Biochemist: The target is a ubiquitin-like domain-containing protein from an unclassified Amoebophrya.

Target sequence: MPPKEAKVHPAAVPPLVVFVINAKTGATVWAEISTKVLVARLKRVVELQTGIPPKDMMLVNKGEALIDDKLIGDSRIDPFSTIMMLDGRDIPENPGGDEEAAAEEKK

Starting nanobody sequence: QVKLEESGGGLVQAGGSLRLSCAASERTSSTSRMAWFRQAPGAEREFVAVIRWGDGSTYYADSVKGRFTISRDNAKVTVYLQMNNLKREDTAVYFCAVFERVGGGEITLRKSYWGQGTQVTVSS

Computed backbone of the complex, before any changes:
């Protein structure tokens, strides 16, 4: 496996666009992120728009939580993908977590 | 703030076509991104297509490439989604969104404004 730094050319690496969607409210933030930025840094920047502290924020891509100490470029995120943001301080309102909000479609 | 109004949804047979429209109440900047998202029952809202207002450059979700076309009318501050060869899996509420820049630096952030959505139902 070649070294990462040997395969990265600054002029050839465009920023990645992702949509961070608050799972509870649907509020959505567009983020254009260098692949050389940590997930932790993305969480801090998203905090400025959402008010959710990073320690309480979980970002989920394709069913897997993003890891704070990984680079965005190492997190297997596709361009223009939807990343779900969960606030650990809130009670989830999606069908799987709330009996009152469960629709006929639940399970 | 900007208000978005979608129209053009409806019932269509598989293989058919529809054209969605989204009118904005205010002029968008050259750096604005206007997009379509969709949400099927029981699913997460997903990205469909986006157009950069200033230069008209576009990007599409893989699931719609070659079938959907996003376009704009600069004079009317309106974006369109031409949907061809519709499939049952395209059934969803379609939402128009505008993303306006609110910050920069190493990460560019845009906040979103959303329309109310328009239902598209594809029957077999």
């Amino acid at each position: 496996m070649p070294p990462k730094e040997a395969k990265v050319h600054p002029a050839a690496v465009p920023p990645l666009v992702v949509f961070v969607i608050n799972a509870k409210t649907g509020a959505t933030v567009w983020a254009e992120i260098s692949t050389k930025v940590l997930v932790a840094r993305l969480k801090r920047v998203v905090e400025l728009q959402t008010g959710i502290p990073p320690k309480d924020m979980m970002l989920v891509n394709k069913g897997e939580a993003l890891i704070d100490d990984k680079l965005i470029g190492d997190s297997r995120i596709d361009p223009f993908s939807t990343i779900m943001m969960l606030d650990g301080r809130d009670i989830p309102e999606n069908p799987g977590g709330d009996e009152e909000a469960a629709a006929e479609e639940k399970k | 703030q900007v208000k978005l109004e979608e129209s053009g949804g409806g019932l269509v047979q598989a293989g058919g076509s529809l054209r969605l429209s989204c009118a904005a109440s205010e002029r968008t900047s050259s750096t604005s991104r206007m997009a379509w998202f969709r949400q099927a029952p029981g699913a997460e809202r997903e990205f469909v297509a986006v157009i950069r207002w200033g230069d008209g450059s576009t990007y599409y979700a893989d699931s719609v490439k070659g079938r959907f076309t996003i376009s704009r009318d600069n004079a009317k501050v309106t974006v369109y989604l031409q949907m061809n060869n519709l499939k049952r899996e395209d059934t969803a509420v379609y939402f128009c969104a505008v993303f306006e820049r609110v910050g920069g630096g190493e990460i560019t952030l845009r906040k979103s404004y959303w329309g109310q959505g328009t239902q598209v139902t594809v029957s077999s």

Structural biologist: All structures and outcomes here come from comparing computed models of the complex, not from measurements.

Biochemist: What does I107T do in the binder's CDR3?

Structural biologist: It is predicted to destabilize the complex. Isoleucine lies against the target's strand residue I33 and helix residue V45, whereas threonine keeps only V45. A smaller, more polar side chain probably suits this greasy surface less well.

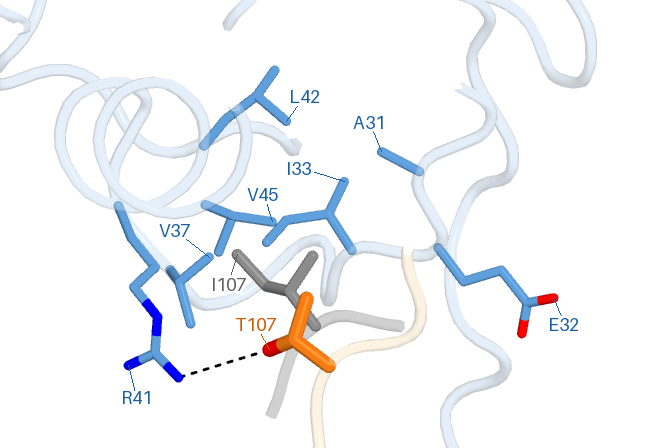
I107T near target I33 and V45, with the old side chain gray, the new one orange and target residues blue. Only one of the repeated predictions is pictured each time, with dashes for its possible hydrogen bonds; some don't hold up in repeat predictions, and the text doesn't count them.

Biochemist: What about R33G+T108D+L109Y+R110K?

Structural biologist: A large predicted loss. In the parent sequence, binder R33 and R110 touch target W30, T108 and R110 engage target E32, and L109 meets target A31, V45 and Q49. The variant cannot be placed reliably, so its contacts are unknown. Aspartate might repel E32, and glycine removes a side chain from W30, but no single edit can be blamed.

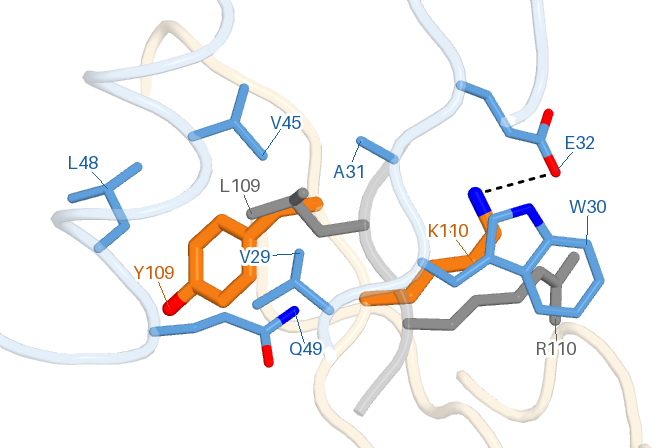
L109Y and R110K with target W30, A31, E32 and V45.

Biochemist: And R52Y, in CDR2?

Structural biologist: Predicted binding is stronger. The arginine has no consistent partner, while tyrosine settles against target W30. Its aromatic ring plausibly gives the tryptophan a better surface to rest on. R52Y joins the parent sequence.

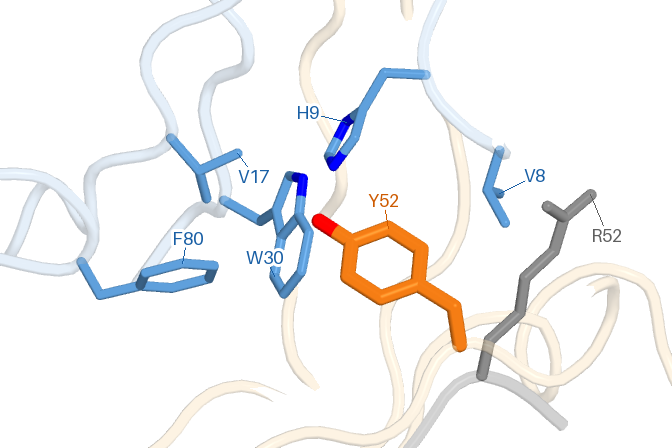
R52Y with target V17, W30 and F80.

Biochemist: How does nearby V50M fare?

Structural biologist: Predicted binding is weaker. Valine and methionine both touch target W30 and F80, so the contacts don't explain it. The longer, more flexible chain may be harder to accommodate beside those rings.

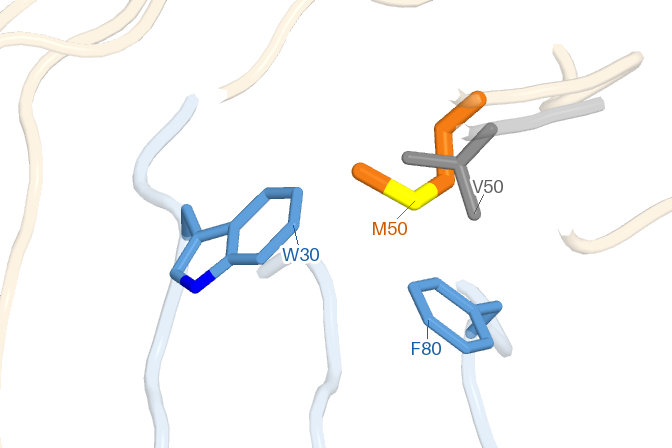
V50M beside target W30 and F80.

Biochemist: What happens with Y59L, also in CDR2?

Structural biologist: It gives a predicted loss. Leucine still reaches F80, in a target loop, just as tyrosine does. With the partner unchanged, I can only infer that a flat ring fits this phenylalanine better than a branched chain.

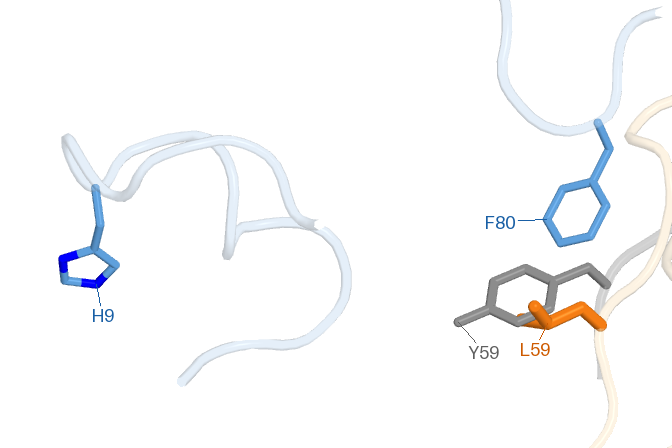
Y59L with target H9 and F80.

Biochemist: And G54M+I107V+L109N+R110Y?

Structural biologist: Predicted binding is much weaker. Binder position 54 stays out of contact. V107 retains target I33 and V45 but gives up V37 and L42. N109 leaves target A31 and hydrogen-bonds to Q49. Y110 trades the salt bridge to target E32 for packing and adds a backbone hydrogen bond to Q49, while binder F99 loses target F19. Polar asparagine against target V45 may be costly, though the edits aren't separated.

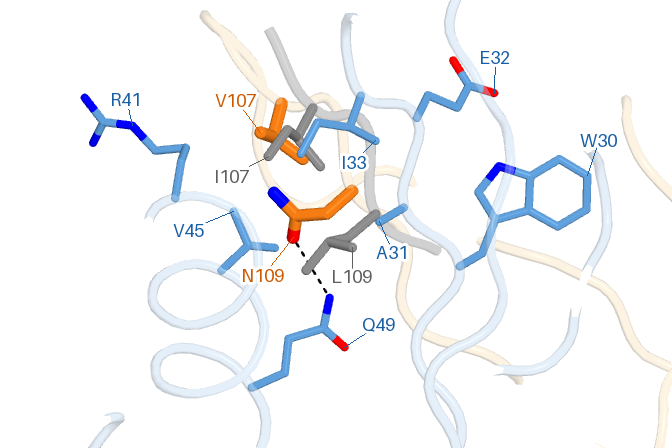
I107V and L109N with target A31, I33, V45 and Q49.

Biochemist: What comes of V50A+G54N+T108I+S112N?

Structural biologist: It is predicted to destabilize the complex. Binder A50 and I108 keep their predecessors' partners, and N54 finds none. N112 still touches target T28 but loses serine's backbone-to-backbone hydrogen bond with it. That could loosen CDR3's pairing with the target strand, although the smaller alanine may also matter.

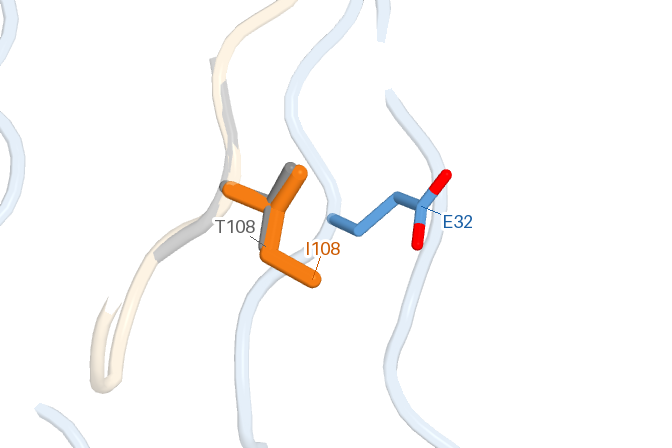
T108I beside target E32.

Biochemist: How about T28I+R110Y+K111Y+S112G?

Structural biologist: A predicted gain. Binder Y110 gives up arginine's salt bridge with target E32 but lies against both E32 and W30, preserving the backbone hydrogen bond to W30. Y111 only grazes the strand, much as lysine does. G112 sheds serine's other contacts with target T28 yet keeps the backbone pairing, and binder R45 gains a backbone hydrogen bond to target T82. The binder's own residue 28, in CDR1, has no steady contact either way. The salt bridge at 110 seems dispensable here, but credit belongs to the set, and all four edits carry forward.

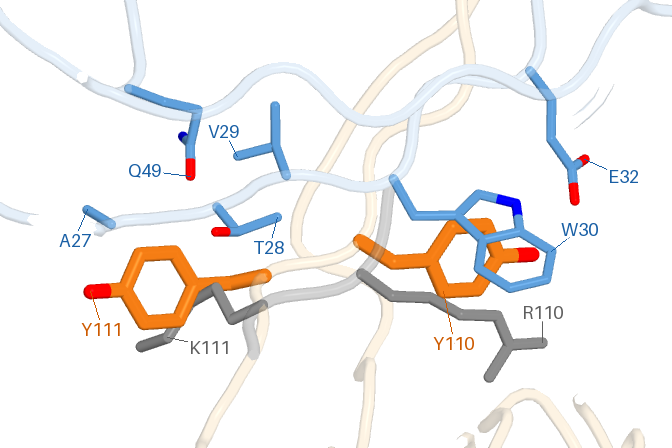
R110Y and K111Y with target A27, T28, V29, W30 and E32.

Biochemist: What does R33W+E106F+L109T+Y111H do?

Structural biologist: It is predicted to destabilize the complex severely, and no dependable arrangement emerges. In the parent sequence, binder R33 and E106 form salt bridges with target E32 and R41 respectively, L109 covers target A31 and V45, and Y111 skims the strand. Removing those charges while shrinking the leucine could undermine several anchors at once.

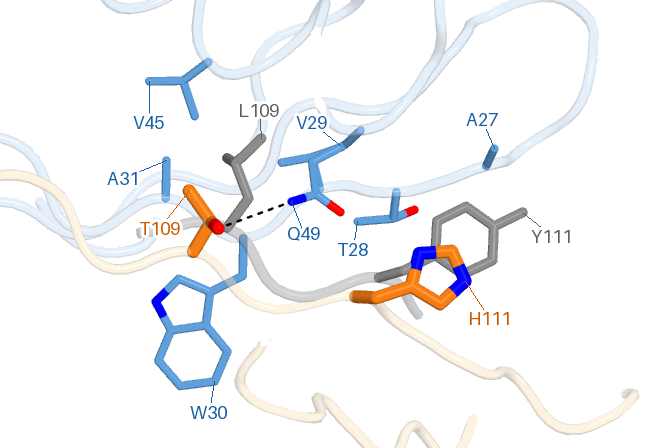
L109T and Y111H with target T28, V29, A31 and V45.

Biochemist: And E100P+V102I+I107V, all in CDR3?

Structural biologist: This is predicted to stabilize the complex. Binder I102 rests against target Q49, which valine hardly reaches. V107 loses target R41 but holds the hydrophobic I33, L42 and V45. Position 100 stays out of contact, though proline might stiffen the loop.

Elsewhere, binder E106 gains a backbone pairing with target S34, Y110 hydrogen-bonds to target E32, and F47 reaches target W30. Binder Y52 eases away from W30, and E44 and R45 let go of target M84 and T82. The edits enter the parent sequence together, their individual shares unknown.

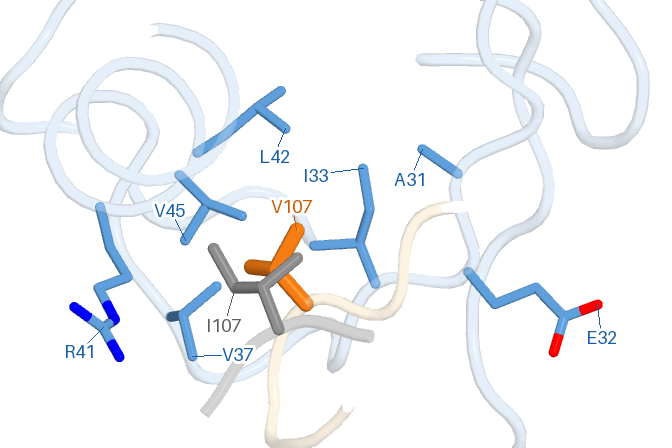
I107V with target I33, R41, L42 and V45.

Biochemist: What is the effect of Y52S+T108S+Y111A?

Structural biologist: A large predicted loss. Binder S52 loses tyrosine's light contacts with target V17, W30, E32 and F80, and A111 no longer brushes target A27. S108 keeps its backbone bond to target E32, but the hydrogen bonds from binder E106 to target S34 and binder Y110 to target E32 disappear. The larger side chains may help position their neighbors despite touching little themselves.

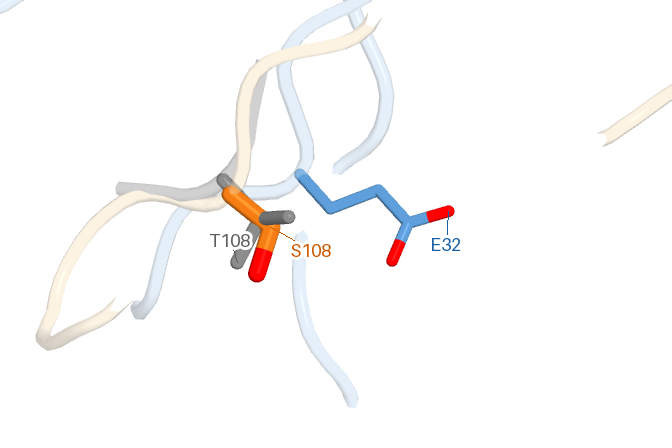
T108S beside target E32.

Biochemist: And R33K+G56E+Y111R?

Structural biologist: Predicted binding is far weaker, which the contacts don't readily explain. In CDR1, K33 preserves arginine's contact with target W30 and salt bridge to E32. Binder E56, like glycine, has no steady partner, and R111 gains a hydrogen bond to target Q49. Binder V107 loses target L42, but E44 and L109 pick up target M84 and Q49.

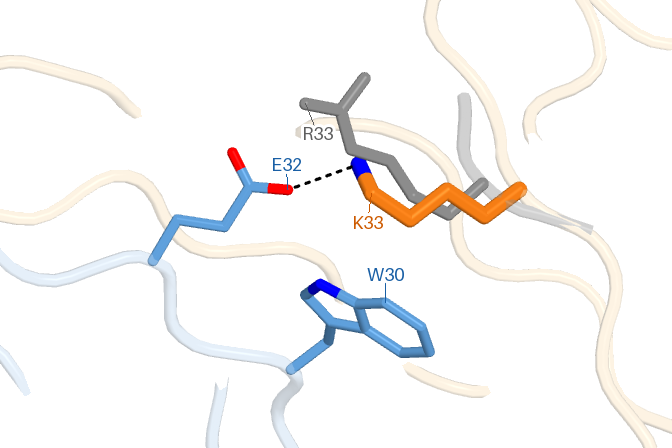
R33K with target W30 and E32.

Biochemist: What about R33Y+T108S+Y111A?

Structural biologist: The predicted loss is large, and the variant's placement is too uncertain to read contacts from. Tyrosine cannot reproduce binder R33's salt bridge with target E32. However, T108S and Y111A also accompany Y52S in a large predicted loss, so they may contribute here too.

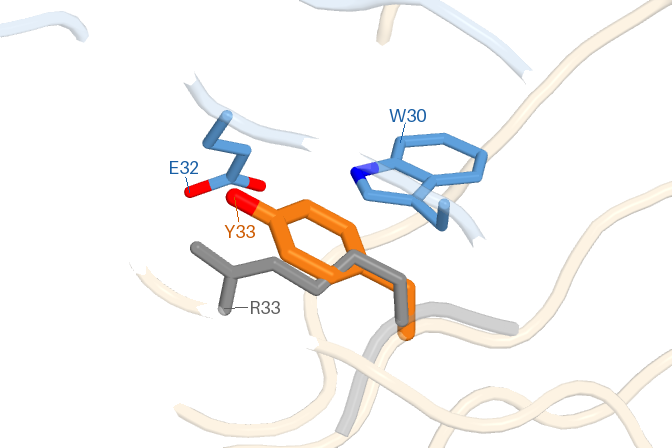
R33Y with target W30 and E32, the variant overlaid on the parent sequence's pose.

Biochemist: How does Y52F+Y59H+L109F turn out?

Structural biologist: Predicted binding is weaker. Binder F52 remains a glancing contact, and H59 still meets target F80. F109 keeps target V45 but exchanges A31 for Q49, while V107 loses target L42. Binder E44 and F99 gain target M84 and T28. The bulkier ring at 109 may disturb its neighbor's seating on the helix.

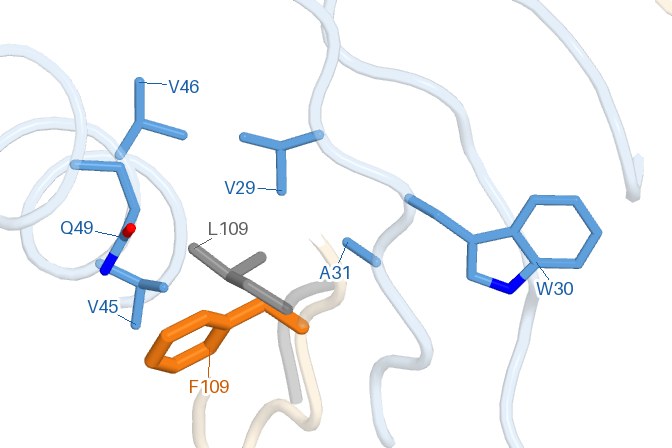
L109F with target A31, V45 and Q49.

Biochemist: And R33L+G56D+F99Y?

Structural biologist: It is predicted to destabilize the complex greatly. Binder L33 still touches target W30 but cannot form the salt bridge to E32, and D56 has no steady partner. Y99 adds target F19 and V29 to its W30 contact. The binder shifts, and its R101 now pairs with target E32, while F47 leaves target W30, I102 leaves target Q49, and G112 loses its backbone bond to target T28. The new contacts apparently don't repay that rearrangement.

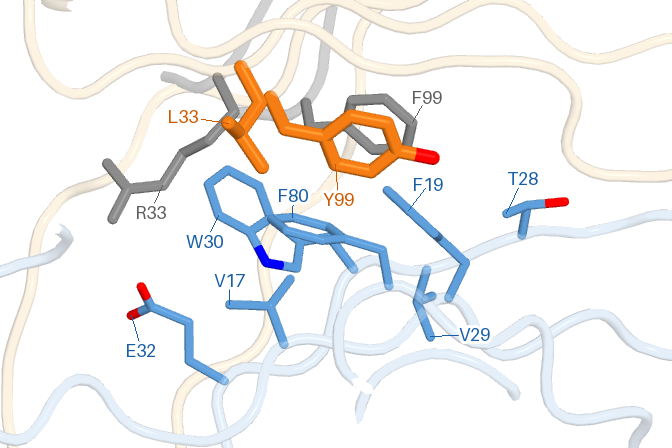
F99Y and R33L with target F19, V29, W30 and E32.

Biochemist: What does V50T+D55L+L109F give?

Structural biologist: A large predicted loss. Binder F109 reaches beyond leucine's partners, target A31 and V45, to V29, L42, V46 and Q49. T50 adds target F80 to W30, and position 55 stays out of contact. Yet binder F47 loses W30, and V107 loses L42, as in the other L109F variant. Crowding by phenylalanine, or a polar threonine beside aromatic rings, could be responsible.

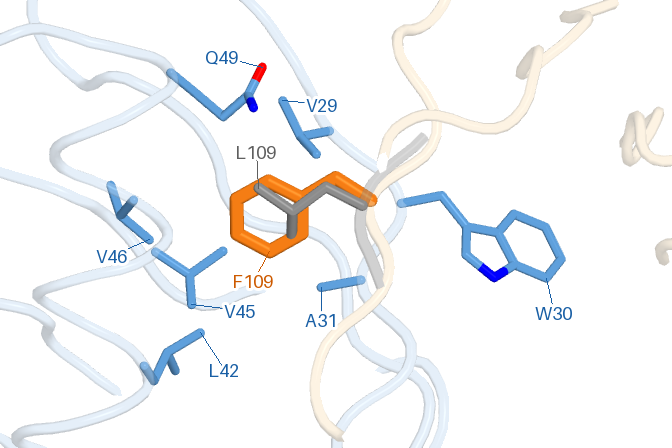
L109F with target V29, A31, L42, V45, V46 and Q49.

Biochemist: Which design is best overall?

Structural biologist: The one carrying T28I+R52Y+E100P+V102I+I107V+R110Y+K111Y+S112G. Its predicted binding is much stronger than the starting nanobody's, and its interface is modelled with confidence.

Final sequence: QVKLEESGGGLVQAGGSLRLSCAASERISSTSRMAWFRQAPGAEREFVAVIYWGDGSTYYADSVKGRFTISRDNAKVTVYLQMNNLKREDTAVYFCAVFPRIGGGEVTLYYGYWGQGTQVTVSS

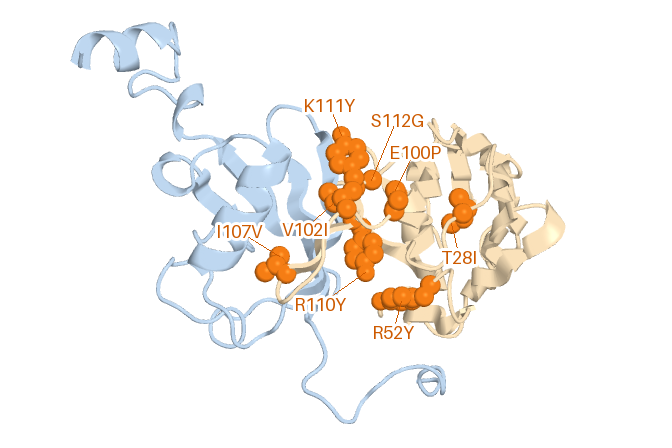
The whole final complex, with the target pale blue, the binder pale orange and side chains that differ from the start as orange spheres.

Biochemist: So what does this target want from a binder?

Structural biologist: The predictions favor a CDR3 that runs along the target strand, with binder positions 106, 108, 110 and 112 pairing through the backbone with target S34, E32, W30 and T28. Toward the helix, they favor moderately sized aliphatic side chains: valine or isoleucine at binder 107, leucine at 109, and isoleucine at 102 against target Q49.

They also favor a largely aromatic cover over target F19, W30 and F80, supplied by binder F37, F47, Y59, F99 and Y110, with compact valine at 50 and tyrosine at 52. Binder R33 serves both target W30 and E32.

The single edits argue against threonine at binder 107, methionine at 50 and leucine at 59. Every variant that replaces R33, T108, L109 or Y111 also shows a predicted loss, so these are best kept, although that evidence comes only from combined edits. Above all, the predictions favor keeping the strand pairing and hydrophobic fit intact over adding bulk just to touch more of the target.